Scientist: The target is a thymidylate synthase from Bacilli, possibly one domain of it: MDIVEEALCFGWVDGLHKSSDETGLAQRLTPRKENSNWTELNKERARRLIKLGLMTDEGQKVLPDLSPKSFKIIKPVKRALKRDPKVWDNFNQFPDLYQRVRVDGVQSRLKFSKPQSYKHRLHKLVKKTRANEMYGGWCDNGRLLHY

The starting binder is a nanobody: EVQLLESGGGEVQPGGSLRLSCAASGFISSFVRMSWYRQAPGKQREWVSTILRNGNTNYAESVKGRFTISRDNAKNTLYLQMSSLRAEDTAVYYCAAKKKNDDGVGGRPGDEGYYWGQGTLVTVKP

The predicted pose of the binder on its target:
């Protein structure tokens, strides 16, 4: 079990803090609050931990809606993916978790008022999907597949 | 409505081979992916292999090099060629398929849009 999984089991978040120079990303664990923002990746980590019986009572208290219907693609992203039938066909063949994690990563930039990052991430998603290529972290080295 | 029917299970000696078939009631070319799963007695169902509409395949580590997934669109059938069989391969094997989902993004096996067969038993003798 890695540090992110332990934090989720006990209702904590893994925060990155900007470091001074070298390799020094500082990580902090803080208590997760009700109404905290949950990425689709962390939702899937939580689903796995619940199924494995590793979620504590404290972790249970702060869980979001984990139903499959809790995530929705927004219209601009859906239109961009559907514009080229080759892109849409390739995208639908990628693993379902990958689809949620990547779309969440694009859409979150609008939620956090980062429109240039949103445009960049959407362009990359469409370009990689057209090439039939997946990218980025999405499955915790396979642990989130088929549990 | 999609119906999937597995066949080809049976008893085999260790090191032996079997070929499983999954016949579909519709064109398998319309599915974005088809998969084999297996469930040993008293254990959770586990993923074995997937083939995508574009022909790409992937395998569970425990079966890589021993099992080959394939399909024949003209016969509307998914296959699993199993070789070098071991006792731990004993299970009921299930065929599963997923159609393209135009209303949303992603799902999980067992959710809407996944279809399952009834299973075929493979027994590898000690």
């Amino acid at each position: 079990m890695d540090i992110v999984e332990e934090a989720l089991c006990f209702g904590w978040v893994d925060g990155l803090h900007k470091s001074s120079d070298e390799t020094g990303l500082a990580q902090r664990l803080t208590p997760r609050k009700e109404n905290s923002n949950w990425t689709e990746l962390n939702k899937e980590r939580a689903r796995r931990l619940i199924k494995l019986g590793l979620m504590t009572d404290e972790g249970q208290k702060v869980l979001p809606d984990l139903s499959p219907k809790s995530f929705k693609i927004i219209k601009p992203v859906k239109r961009a993916l559907k514009r080229d039938p080759k892109v849409w066909d390739n995208f639908n063949q990628f693993p379902d978790l990958y689809q949620r994690v990547r779309v969440d990563g694009v859409q979150s930039r609008l939620k956090f008022s980062k429109p240039q990052s949103y445009k960049h991430r959407l362009h990359k998603l469409v370009k990689k999907t057209r090439a039939n290529e997946m990218y980025g972290g999405w499955c915790d080295n396979g642990r989130l597949l088929h549990y | 409505e999609v119906q999937l029917l597995e066949s080809g299970g049976g008893e085999v000696q260790p090191g032996g081979s079997l070929r499983l078939s999954c016949a579909a009631s519709g064109f398998i070319s319309s599915f974005v992916r088809m998969s084999w799963y297996r469930q040993a007695p008293g254990k959770q169902r586990e993923w074995v292999s997937t083939i995508l509409r574009n022909g790409n395949t992937n395998y569970a580590e425990s079966v890589k090099g021993r099992f080959t997934i394939s399909r024949d669109n003209a016969k509307n059938t998914l296959y699993l060629q199993m070789s070098s069989l071991r006792a731990e391969d004993t299970a009921v094997y299930y065929c599963a398929a997923k159609k393209k989902n135009d209303d949303g993004v992603g799902g999980r096996p067992g959710d809407e849009g996944y279809y399952w067969g009834q299973g075929t038993l493979v027994t590898v003798k000690p």

Where do they meet?

Colleague: The structures and binding effects here are all computed rather than measured. Numbering runs sequentially along each chain, not by an antibody scheme. In the binder's CDR3 loop, V105 rests against target I73, F91, Q99, R100 and V103, while R108 pairs with target E44. From CDR1, R33 forms a salt bridge with target D96. From CDR2, R53 pairs with target D89, and L52 and N54 meet target Q93. Framework W47 lies against target H146.

Scientist: If we introduce R108T in CDR3, should we expect the binder to improve?

Colleague: No, expect a decline. Besides pairing with target E44, the arginine lies against target R47 and Y147 and hydrogen-bonds to the latter. The threonine variant has no reliable pose, but a short, neutral side chain presumably cannot replace those contacts, even though it removes a positive charge near R47.

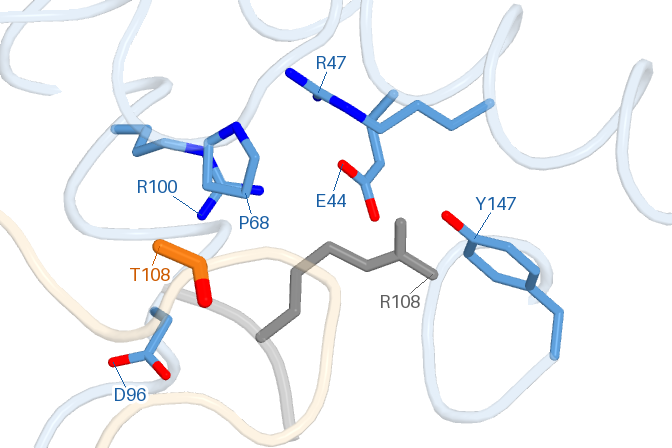
R108T laid onto the earlier pose near target E44, R47 and Y147, with the old side chain gray, the new one orange and target residues blue. The close-ups each come from a single predicted structure, whose polar contacts are dashed; a bond that most other predictions lack is treated as absent in the text.

Scientist: Compared with the incumbent, our best design so far, does N54Y improve binding?

Colleague: No, predicted binding declines. This CDR2 asparagine sits against target Q93 and hydrogen-bonds to it through its backbone. The variant cannot be placed with confidence, so it is only an inference that a bulky ring disturbs that close approach.

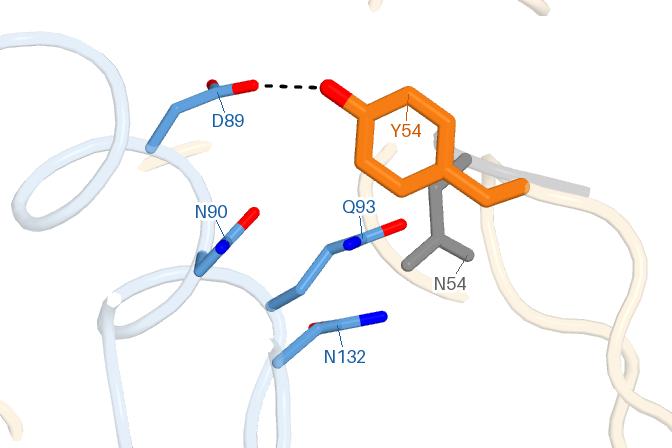
N54Y with target D89, N90, Q93 and N132.

Scientist: Would D102L in CDR3 make the binder better?

Colleague: Probably not; it looks worse. The aspartate's backbone hydrogen-bonds to target K78. Leucine could in principle do the same, but its pose is uncertain. A hydrophobic side chain may suit the neighbourhood of a lysine less well than an acid does.

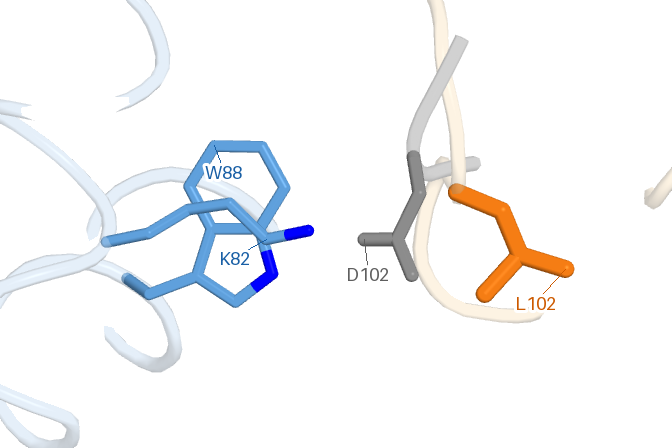
D102L with target K82 and W88.

Scientist: How does G104Y compare with the incumbent in affinity?

Colleague: It is predicted to outperform it, and becomes the new incumbent. This CDR3 glycine has no lasting target contact, while tyrosine just brushes target K69. Binder V105 also loses its packing against target R100. Such small changes hardly explain the gain, though replacing glycine may make the loop less floppy.

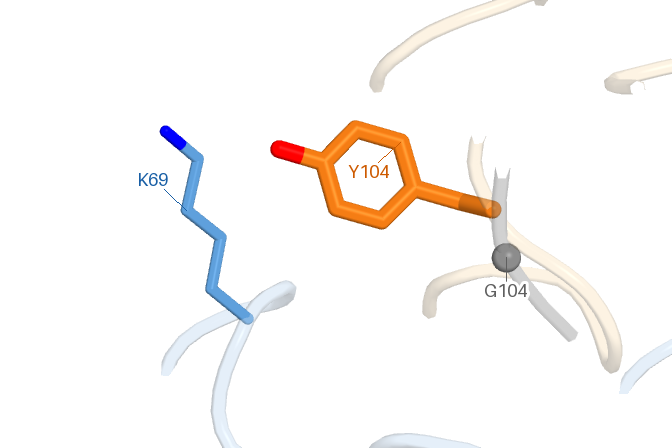
G104Y with target K69.

Scientist: If we add V32I in CDR1, should we expect an improvement?

Colleague: No, expect no meaningful change, so valine stays. Both side chains rest on target N92. The pose shifts, with binder D103 pairing with target K78 and binder V105 gaining contacts to target D96 and R100, yet these bring no clear advantage.

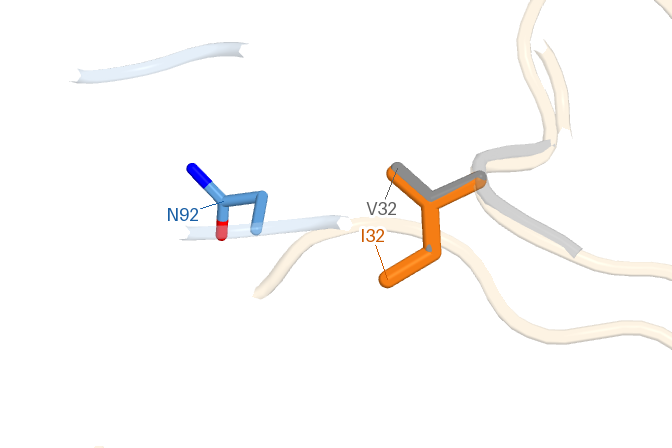
V32I beside target N92, with the old binder laid onto the new pose.

Scientist: Does the G107L version bind better than the incumbent?

Colleague: Yes, modelled binding improves, and the mutation is kept. In CDR3, this glycine only grazes target D96 and R100; leucine does likewise and also skims target S70. Nearby, binder D103 gains a salt bridge to target K78, binder Y104 settles against target K72, and the backbone of binder G106 hydrogen-bonds to target R100. Leucine may therefore help mainly by shaping the loop.

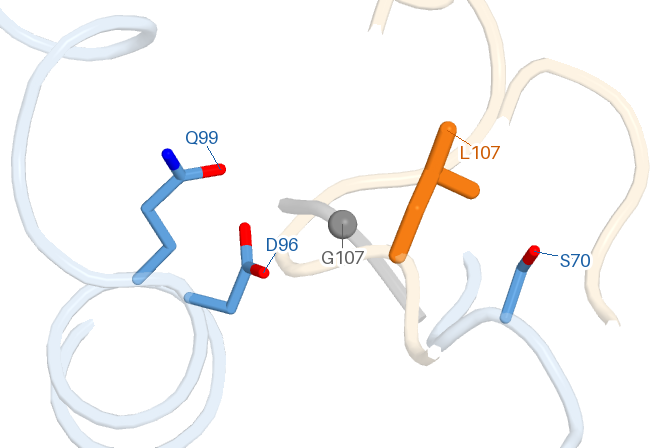
G107L with target S70, D96 and Q99.

Scientist: Would K100P, also in CDR3, make the binder better?

Colleague: Probably, yes, and by a large margin, so it joins the incumbent. Lysine lies against target W88 and N92, whereas proline keeps only N92. Binder Y114 gains packing against target D96, while framework Q44 loses a hydrogen bond to target K51. The contacts alone do not explain so large a gain. Proline restricts the backbone and may hold the loop in a shape that fits.

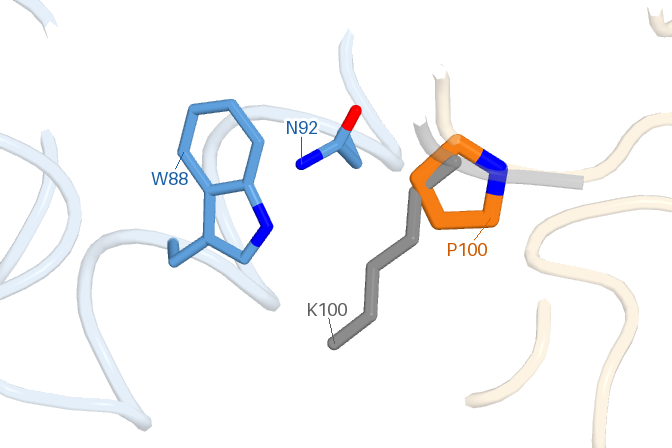
K100P with target W88 and N92.

Scientist: How does the affinity of D103W compare with the incumbent's?

Colleague: It falls short in the prediction. Both residues make a backbone-to-backbone hydrogen bond from CDR3 to target I73, but tryptophan gives up the salt bridge to target K78. Binder R108 also loses its contacts with target E44, R47 and Y147. Binder V105 picks up target F71, apparently too little to offset the lost charge pairs.

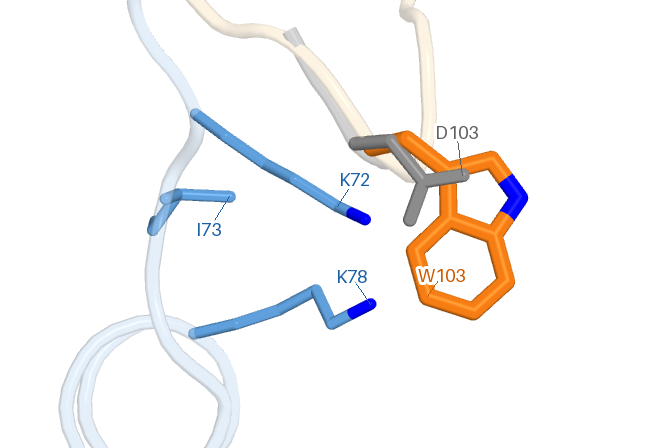
D103W with target K72, I73 and K78.

Scientist: If we introduce Y114D, near the end of CDR3, should the binder improve?

Colleague: No, expect a decline. Tyrosine rests on target D96 and hydrogen-bonds to it, while aspartate makes no stable contact and may be repelled. The pose moves, adding contacts around target N92 and Q93 but breaking the salt bridges from binder K98 to target D96 and from binder D102 to target K82.

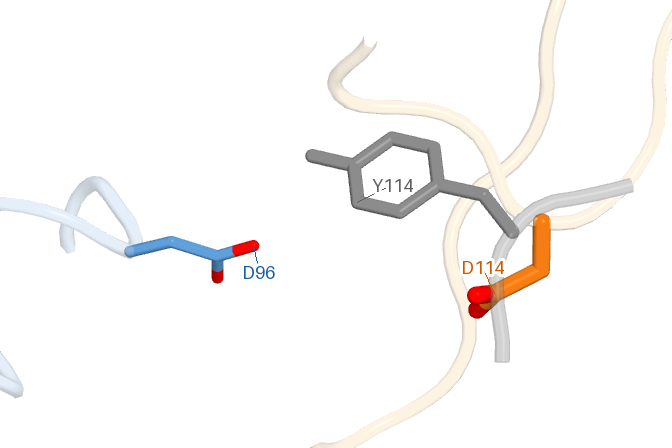
Y114D with target D96.

Scientist: Against the incumbent, does Y104W improve binding?

Colleague: No, computed binding declines. Either ring lies against target K69 and K72, whose long side chains offer aromatics a surface. With tryptophan, binder K98 gains packing against target D96, but binder V105 and R108 lose theirs against target V103 and R100, respectively. The larger ring may nudge the loop out of place.

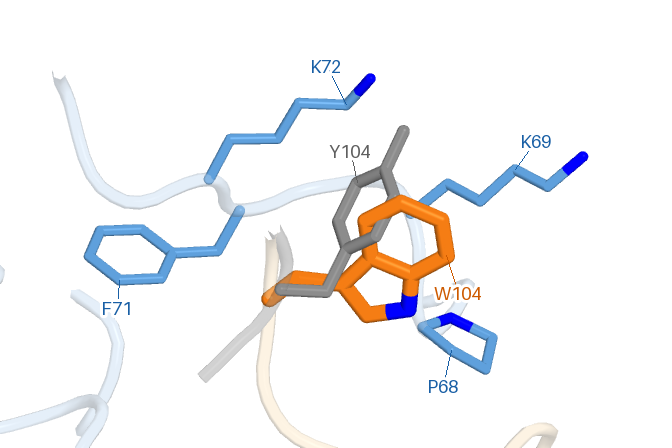
Y104W with target P68, K69, F71 and K72.

Scientist: Would Y114T make the binder better?

Colleague: Probably not; it looks far worse. Threonine keeps neither of tyrosine's contacts with target D96. Hydrogen bonds from binder R33 to the backbone of target F94 and from binder G106 to target Q99 also disappear. Since neutral threonine suffers as well as aspartate, lost reach and ring packing seem a better explanation than charge alone.

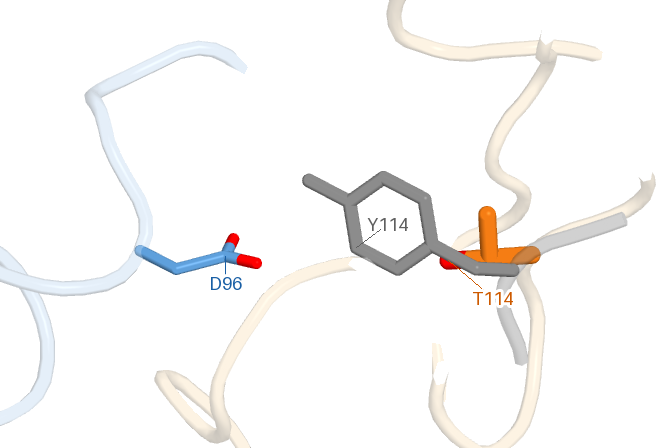
Y114T with target D96.

Scientist: Where does Y104I stand against the incumbent in affinity?

Colleague: It is expected to fall short. Isoleucine loses the ring's contacts with target K69 and K72 and only grazes target F71. Next door, binder V105 comes away from target Q99 and V103. Hydrophobicity alone seems insufficient here, and tyrosine's shape may matter.

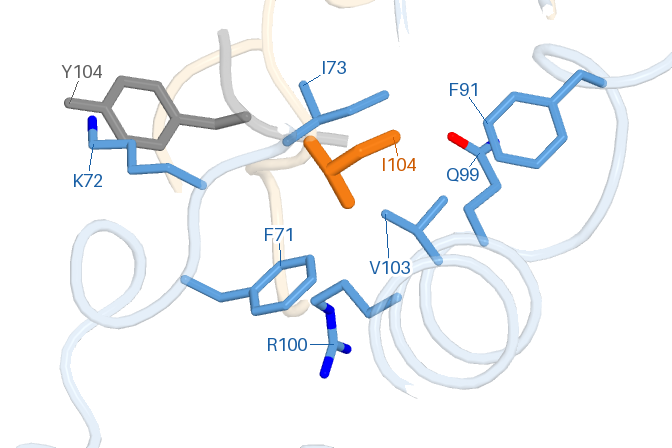
Y104I with target F71, K72, Q99 and V103 among the surrounding residues.

Scientist: If we introduce D102Q, should we expect a better binder?

Colleague: No, expect a decline. Glutamine preserves the backbone hydrogen bond to target K78 but, being neutral, loses the incumbent's salt bridge to target K82. Binder Y114 also stops packing against target D96. New hydrogen bonds from binder N101 to target N92 and Q99 apparently do not compensate.

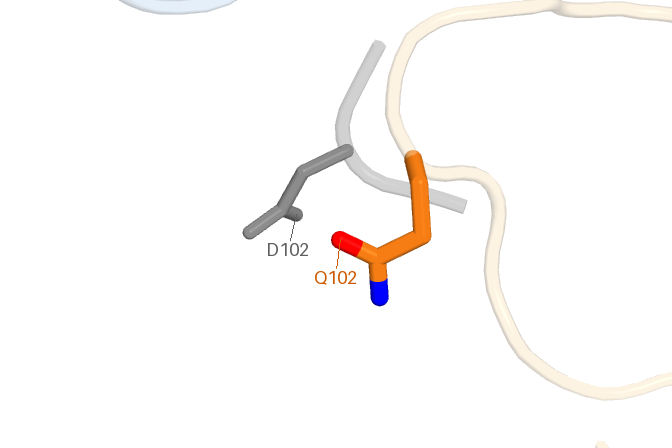
D102Q, with the old binder laid onto the new pose.

Scientist: Does the D102Y version improve on the incumbent's binding?

Colleague: No, predicted binding declines. Again the backbone bond to target K78 survives and the pairing with target K82 goes, while binder R108 and Y114 lose some packing. Leucine, glutamine and tyrosine all fare worse here, which suggests that the negative charge is what counts.

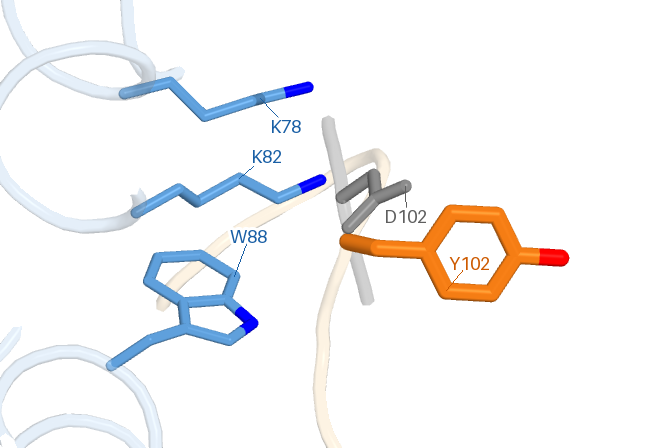
D102Y with target K78, K82 and W88.

Scientist: Would K98R in CDR3 make the binder better?

Colleague: Probably not; it looks worse. Arginine keeps the salt bridge to target D96 and adds packing against it, but binder Y114 loses both its hydrogen bond and its packing there. The larger charged group seems to displace a useful neighbour.

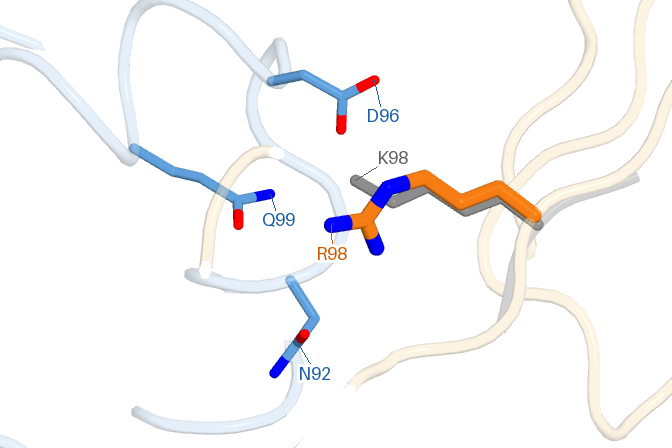
K98R with target N92, D96 and Q99.

Scientist: How does G106D compare with the incumbent in affinity?

Colleague: It is predicted to fall far short. This CDR3 glycine hydrogen-bonds through its backbone to target Q99 and R100, whereas aspartate holds no steady contact. The pose shifts, and despite new contacts around target N92 and Q93, binder D102, D103 and V105 lose their links to target K82, I73 and F91, respectively. There may be no room for a side chain, or the turn may need glycine's backbone angles.

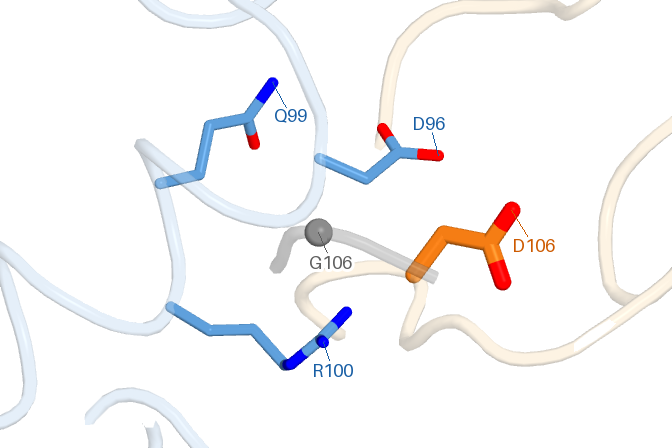
G106D with target D96, Q99 and R100.

Scientist: Which design comes out best overall?

Colleague: The one carrying G104Y, G107L and K100P. It is predicted to bind far better than the start, with a confidently modelled interface: EVQLLESGGGEVQPGGSLRLSCAASGFISSFVRMSWYRQAPGKQREWVSTILRNGNTNYAESVKGRFTISRDNAKNTLYLQMSSLRAEDTAVYYCAAKKPNDDYVGLRPGDEGYYWGQGTLVTVKP

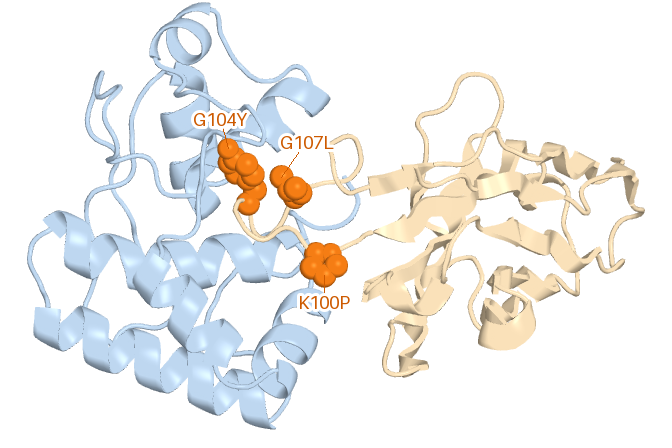
The final complex, with the target pale blue, the binder pale orange and the side chains from K100P, G104Y and G107L as orange spheres.

Scientist: So what does this target want from a binder?

Colleague: The predictions favor a CDR3 with proline at 100, tyrosine at 104 and leucine at 107, probably in part for the shape they give the loop. That loop seats V105 against target I73, F91, Q99 and V103, and brings the backbone of G106 up to target Q99 and R100.

They also favor matched charges: binder aspartates at 102 and 103 facing target K82 and K78, and binder R108 reaching target E44. Target D96 is best served by binder R33, K98 and Y114 together, while CDR2 meets target D89 and Q93 with R53 and a compact N54.

They argue against removing those charges, shortening Y114, putting aspartate at 106, swapping Y104 for isoleucine or tryptophan, or adding bulk at binder positions 54 and 98. Even a mutation that keeps its own contacts can cost its neighbours theirs.